The target was a PAS domain-containing protein from Planktothrix, possibly a single domain of it.

Target sequence: MIKGLTDVQWLRIAEEIMNETRPTFLVNMTQHKNVLVNSAACELMGCSADELLSRDLAPLWVPPGELKPISYSVQLPPHLAEFHKLLSQQSELINHTFTNWKPAGDNSDAHWVRWNDDIRFVELDGNPYRLMRVNGFETIRA

Starting minibinder: MSDDLDGLSFDDFSDEDKALLRRFYSKHGDFFSAIDPNITPNPTDDDLVAFYKALRRLQRNGLS

Co-folded model of the target and the binder:
């Protein structure tokens, strides 16, 4: 039975993302992967959409000044878990600031970033996603 | 494993949803050439369904 397979909620969300002028990421909150990014996100990150979609995002959520994420790759970082809980409870966070590790791109070295995003919880096919729209971005010296 | 999207056809969509799919394909299809190598300026109905399936698989699994 193909009931629900023609539910175009995903396509409407994808259209919202692709039309957005801000750098925008849709993240699967269980798999910790980008499932869609727009052109502005690729420009901001200095890498291809394919690269952004392939990254494991959970290890990038470490406090500034920690060693590279490899030491945390087997655990869900506590502040990522806290962020997901807050977002799930509130459905939307406006001008939310957070810090993570930005891996090296084709044209940039790895560094810490402080983000300011508008973030919305989205449920697609019963799975939790977060829609991240970047308002601001600041490099933090290591 | 068999893919539950395999039975989907363009006629399964409402007219409104067909129009949304055509509009999205026309405006944004080229961005998704990595997951659908057959992006074309003049898609057939089957091309549109294949594109929608590629997008649904992306949403579910990301790039493999």
């Amino acid at each position: 039975m193909i009931k629900g397979l023609t539910d175009v909620q995903w396509l409407r969300i994808a259209e919202e993302i692709m039309n957005e002028t801000r750098p925008t990421f849709l993240v699967n909150m269980t798999q910790h992967k980008n499932v869609l990014v727009n052109s502005a996100a690729c420009e901001l990150m200095g890498c291809s959409a394919d690269e952004l979609l392939s990254r494991d995002l959970a290890p990038l959520w470490v406090p500034p000044g920690e060693l590279k994420p490899i030491s945390y790759s087997v655990q869900l970082p506590p502040h990522l878990a806290e962020f997901h809980k807050l977002l799930s409870q509130q459905s939307e966070l406006i001008n939310h600031t957070f810090t993570n590790w930005k891996p090296a791109g084709d044209n940039s070295d790895a560094h810490w970033v402080r983000w300011n995003d508008d973030i919305r919880f989205v449920e697609l096919d019963g799975n939790p996603y977060r829609l991240m729209r970047v308002n601001g971005f600041e490099t933090i010296r290591a | 494993m068999s893919d539950d999207l395999d039975g989907l056809s363009f006629d399964d969509f409402s007219d409104e949803d067909k129009a949304l799919l055509r509009r999205f394909y026309s405006k944004h299809g080229d961005f998704f050439s990595a997951i659908d190598p057959n992006i074309t300026p003049n898609p057939t109905d089957d091309d549109l369904v294949a594109f929608y399936k590629a997008l649904r698989r992306l949403q579910r699994n990301g790039l493999s």

All structures and binding effects described here were predicted by computation, not measured in a laboratory.

## Variant 1

F31->H + L55->V underperformed the starting design in silico. Binder F31 had lain across target M18, V37, N38 and S39. Histidine kept only the M18 packing and hydrogen-bonded to the V37 backbone. Valine packed against target W10 but lacked leucine's backbone hydrogen bond to it. Binder F24 and F32 also lost touch with target M18, and binder L63 with target D50, suggesting a general loosening that could not be assigned to either replacement. The starting design remained the incumbent, the best so far.

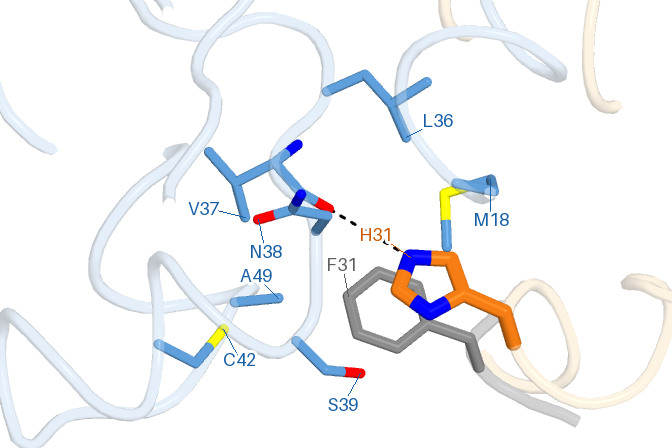
F31->H, with the old side chain gray, the new one orange, and target residues including M18, V37 and S39 blue. Each close-up shows one of several predicted models, with close polar atoms joined by dashes; the text follows the consensus of the predictions, so the two can differ.

## Variant 2

Predicted affinity decreased sharply with L8->V + D12->Y + F13->I + Q59->R, and no reliable binding arrangement emerged. In the incumbent, binder L8 scarcely met the target, while D12 rested on target I2 and F13 on target T6 and V8. Binder Q59, in the second helix, packed against target W10 and L124 and hydrogen-bonded to Y129. A longer, charged arginine may have fitted that site poorly, although the loop replacements could also have contributed.

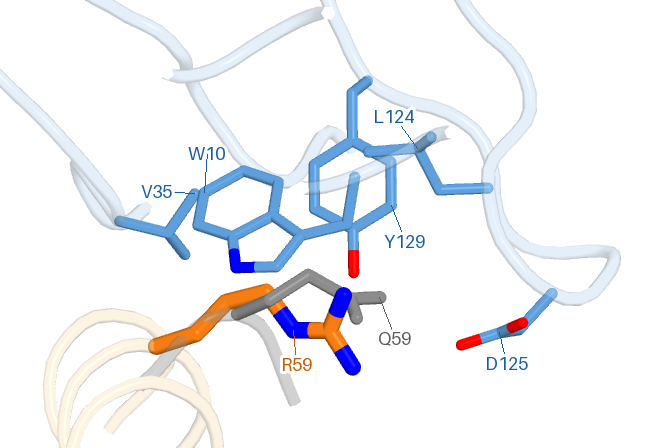
Q59->R, overlaid on the incumbent's pose near target W10, L124 and Y129.

## Variant 3

L8->K + L20->M + H28->E + L58->A was predicted to destabilize the complex severely, leaving the binder's placement uncertain. Binder L8 and L58 had been peripheral, but in the first helix L20 had nestled among target V8, L11 and R12, and H28 had engaged target M18 and N19. Glutamate brought a negative charge toward a target helix already bearing E15, and methionine was more flexible than leucine. Either might have been costly.

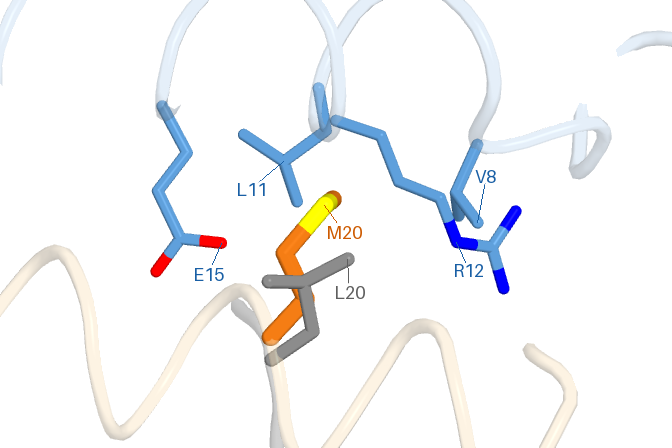
L20->M, overlaid on the incumbent's pose beside target V8, L11, R12 and E15.

## Variant 4

With L20->I + R56->L + N61->D, the design greatly underperformed in silico and could not be placed reliably. Binder R56 had packed against target W10, formed a salt bridge with D125 and hydrogen-bonded to the backbone of target L5. Leucine could supply neither polar interaction, making it a plausible cause. Isoleucine also altered the shape of the binder's hydrophobic contact at position 20, whereas binder N61 had only grazed target Q31.

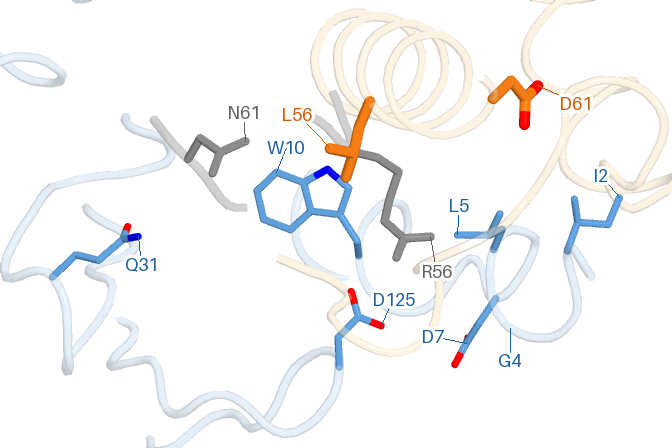
R56->L + N61->D, superimposed on the incumbent's pose with target L5, W10, Q31 and D125.

## Variant 5

F13->N + Q59->R was predicted to diminish binding greatly, with no dependable model of the complex. Asparagine removed the binder loop's aromatic cover over target T6 and V8, while arginine replaced the neutral amide beside target W10 and Y129. Both positions had also changed in variant 2, which suggested that at least one mattered without showing which.

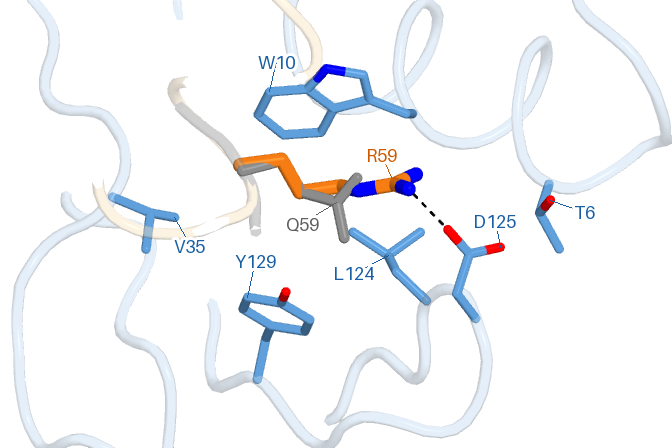
Q59->R among target W10, V35, L124, D125 and Y129.

## Variant 6

Predicted affinity increased with I35->L + L63->Y. In the binder's terminal loop, tyrosine preserved leucine's packing against target D50 and L53 and added a hydrogen bond to D50. A ring tipped with a hydroxyl seemed well suited to this partly nonpolar, partly acidic patch. Binder L58 also gained packing against target V35, and binder R60 a backbone hydrogen bond to target Q31.

Binder position 35 made no consistent contact before or after, though leucine generally favors helices more than isoleucine does and may have helped. Both replacements were carried forward.

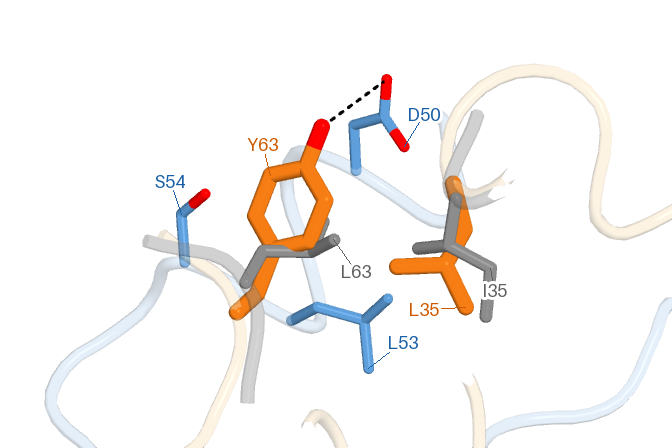
L63->Y + I35->L, shown with target D50, L53 and S54.

## Variant 7

L20->F + L21->I + F31->P + R60->K underperformed the new incumbent by a wide margin in silico, and its bound position was unresolved. Binder L20 and L21 had both pressed against target L11, and binder F31 had covered the patch around target M18 and V37. Proline, lacking a backbone amide hydrogen, may have distorted the first helix. The bulkier residue at position 20, or a change in binder R60's salt bridge to target D125, offered other explanations.

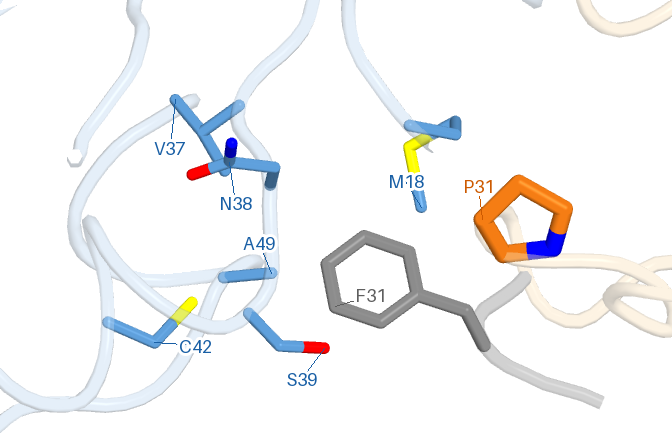
F31->P, overlaid on the incumbent's pose against target M18, V37, N38 and S39.

## Variant 8

D4->I + F13->L was predicted to diminish binding. Isoleucine packed against target L5 just as aspartate had, but leucine did not maintain binder F13's contact with target T6. Elsewhere, binder L55 gained packing against target W10, while binder R60 lost its salt bridge to target D125. The shorter reach of leucine was a reasonable suspect, though it was not tested alone.

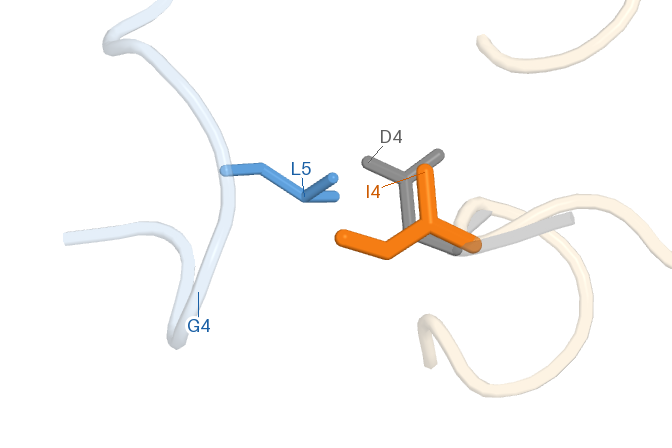
D4->I beside target G4 and L5.

## Variant 9

S26->A + H28->N + N61->D outperformed the incumbent in silico, and all three replacements were kept. Asparagine retained the packing against target M18 but gave up histidine's hydrogen bond to target N19. Binder position 26 still had no regular partner, and position 61 still only brushed target Q31.

Binder D4 gained contact with target I2, and binder L35 with target L53, while the salt bridge from binder R60 to target D125 disappeared. These mixed changes did not clearly explain the gain. Alanine may have steadied the first helix.

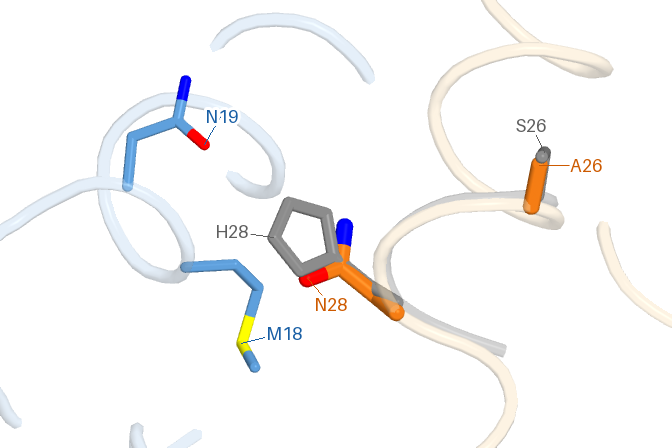
H28->N + S26->A, shown with target M18 and N19.

## Variant 10

For N28->H + L55->V + Y63->F, predicted affinity decreased steeply, and no trustworthy complex was obtained. Histidine reversed a replacement beside target M18, and phenylalanine removed the hydroxyl near target D50. Valine again replaced the leucine that met target W10. Because valine branches close to the backbone and is less comfortable in helices, it may have been a liability here and in variant 1, though neither isolated it.

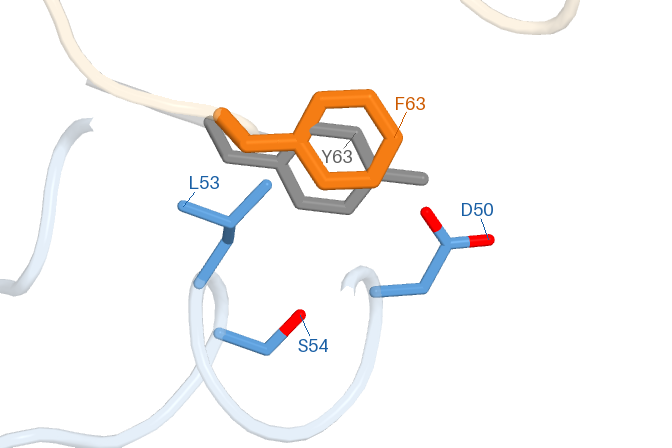
Y63->F next to target D50, L53 and S54.

## Variant 11

D6->A + S33->A + T40->V left predicted affinity essentially unchanged. None of these binder positions touched the target consistently with either side chain. Binder F31 lost contact with target S39 and C42, hinting that this edge of its patch contributed little. The incumbent was retained.

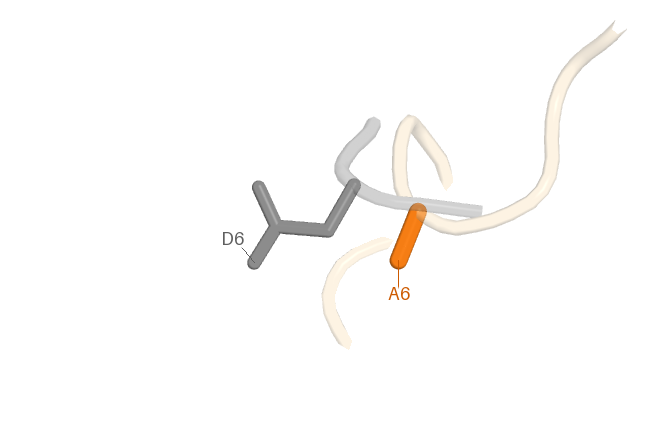
D6->A, with no target residue near enough to be drawn.

## Variant 12

E16->Q + D17->N + Y52->H + L55->R was predicted to destabilize the complex strongly, and the binder found no well-defined seat. The two amides removed negative charge near target R12, which had formed a salt bridge with binder E16. In the second helix, Y52 had hydrogen-bonded to target D7 and packed against D7 and L11, a span histidine might not have matched. Arginine added charge where leucine had met target W10. Any of these could have been responsible.

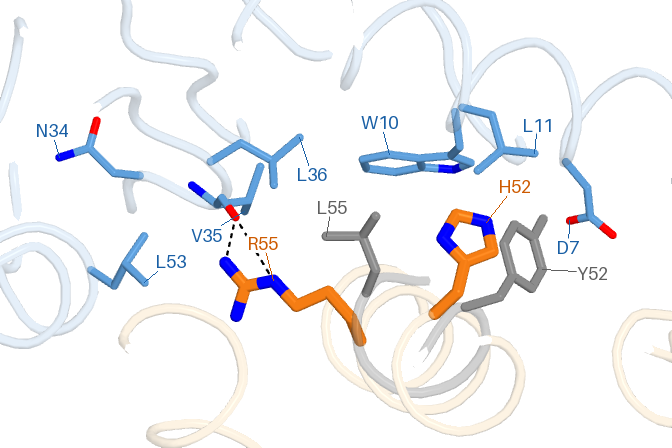
Y52->H + L55->R among target D7, W10, L11 and L36.

## Variant 13

A large decrease in predicted affinity followed R23->A + F24->M + F31->V + D61->Q, with no credible bound geometry. Alanine could not preserve binder R23's salt bridge to target E15. Binder F24 had lain against target A14, E15 and M18, and F31 had also met M18, so two aromatic rings left that surface together. These first-helix losses seemed likelier causes than the change at the marginal position 61.

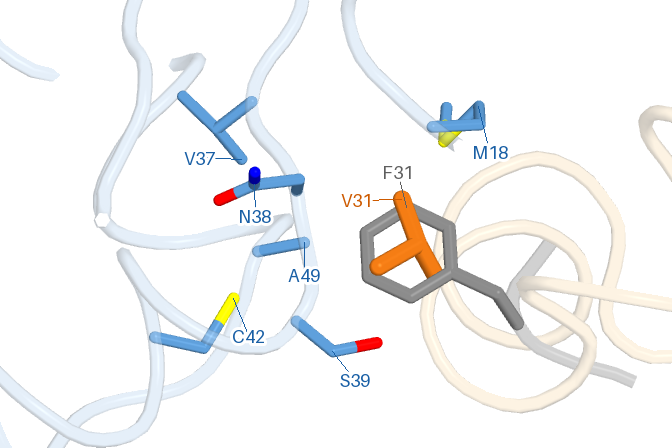
F31->V facing target M18, V37, N38, S39 and C42.

## Variant 14

D17->S + F31->D + L55->Q performed about as well as the incumbent in silico and was not adopted. Aspartate kept only target S39 from phenylalanine's broad patch, glutamine packed against target W10 without the backbone hydrogen bond, and position 17 remained at the fringe.

Other contacts shifted: binder E16 reached target V8, binder F24 traded target E15 for L36, and binder K27 exchanged its hydrogen bond to target N19 for packing against M18. These may have compensated. In this combination, at least, neither F31 nor L55 appeared indispensable.

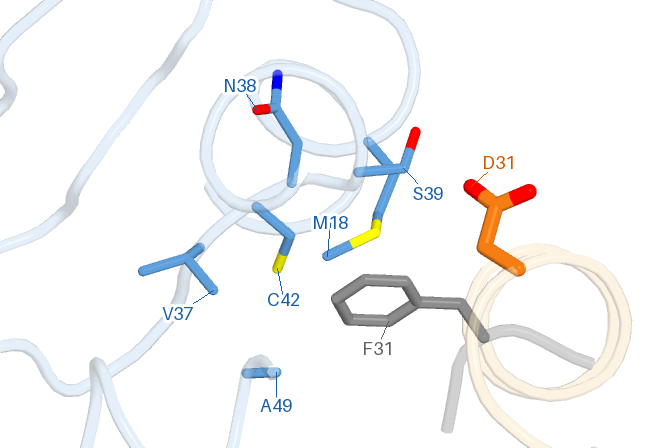
F31->D with target M18, V37, S39 and A49.

## Variant 15

N28->R + R56->Y was predicted to diminish binding drastically, leaving no reliable interface to inspect. Tyrosine might still have packed against target W10, but could not reproduce binder R56's salt bridge to target D125. Together with variant 4, this pointed to a preference for arginine at position 56. The long, charged side chain introduced beside target M18 remained an alternative cause.

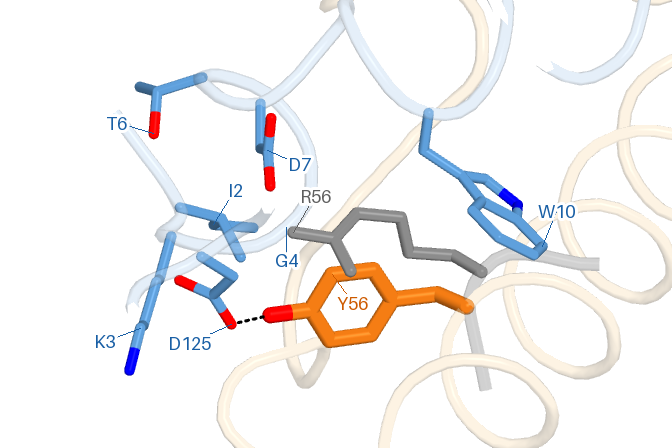
R56->Y near target G4, D7, W10 and D125.

## Variant 16

G29->F + S33->A + N38->G + T40->V was predicted to stabilize the complex and became the incumbent. None of the four binder positions made lasting target contact before or after. Elsewhere, binder D4 gained packing against target L5, binder F13 met target T6, and binder Y52 hydrogen-bonded to the target L5 backbone, while binder F31 and F32 shed some packing.

The benefit was presumably indirect, perhaps through the shape of the first helix and the following loop. The replacements at 33 and 40 had appeared in the neutral variant 11, which hinted at a role for 29 or 38 without establishing it.

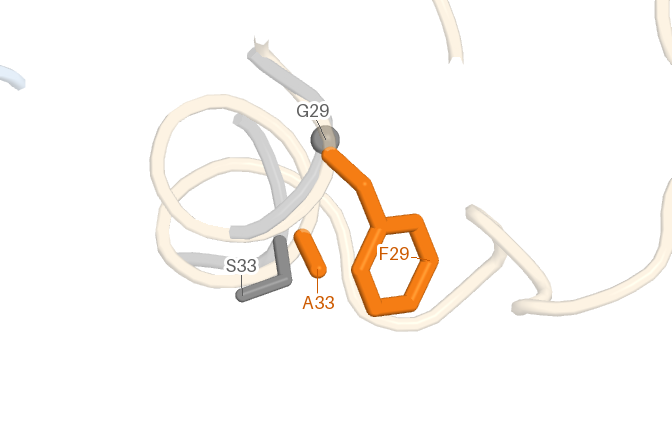
G29->F + S33->A, with no target residue within drawing range.

## Variant 17

Predicted affinity held roughly steady with A34->P + D36->F, so neither replacement was kept. Neither binder position engaged the target persistently. Binder L20 gained contact with target E15, while binder D4, L5 and F13 lost packing against target L5 or T6. Proline may have been tolerated because it lay near the end of the first helix and displaced no contact residue.

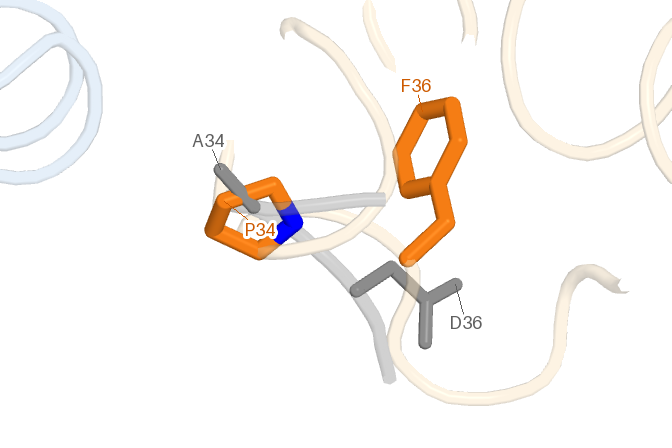
A34->P + D36->F, with no target residue close enough to appear.

## Variant 18

L21->E + F24->M + L35->M + R60->F heavily underperformed in silico, and its mode of binding was uncertain. Binder L21 and F24 had shared target L11, binder L35 had packed against target A49, D50 and L53, and binder R60 had made only glancing contact. Burying glutamate against a leucine would probably have been costly, and F24 had again lost its ring, but the individual effects could not be separated.

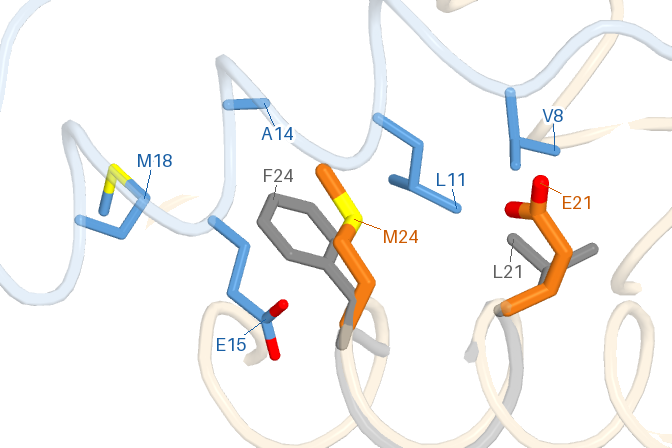
F24->M + L21->E, overlaid on the incumbent's pose along target L11, A14, E15 and M18.

## The final design and the target's preferences

Variant 16 was the best overall and far outperformed the starting design in silico, with a confidently predicted interface. It carried S26->A + H28->N + G29->F + S33->A + I35->L + N38->G + T40->V + N61->D + L63->Y.

Final sequence: MSDDLDGLSFDDFSDEDKALLRRFYAKNFDFFAALDPGIVPNPTDDDLVAFYKALRRLQRDGYS

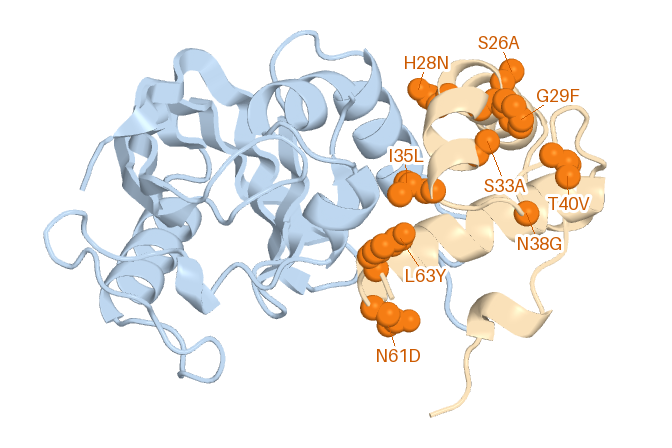
The final complex, with the target pale blue, the binder pale orange and side chains differing from the start as orange spheres.

Because replacements always came in groups, preferences at single positions remained inferences. Along the binder's first helix, the predictions favored nonpolar L20, L21 and aromatic F24 against the target stripe of V8, L11, A14 and M18. Complementary charges flanked it, with binder E16 and D17 meeting target R12 and binder R23 meeting target E15. In the preceding loop, a large hydrophobic residue, F13, covered target T6 and V8.

On the second helix, the favored side chains offered polar bonds around target W10: binder Y52 to the backbone of target L5 and D7, binder R56 to target D125, and binder Q59 to target Y129. Binder L35 and Y63 shared the target's D50 and L53 patch, where tyrosine provided both packing and hydrogen bonding. Binder positions 31 and 55 accepted polar residues in one combination, and changes away from the interface could also help.

The predictions disfavored combinations that replaced binder F13, L20, F24, R56 or Q59, put charge at position 21 or 28, or introduced proline at 31 or valine at 55. They favored intact helices presenting a hydrophobic face, bordered by matched charges and hydrogen bonds.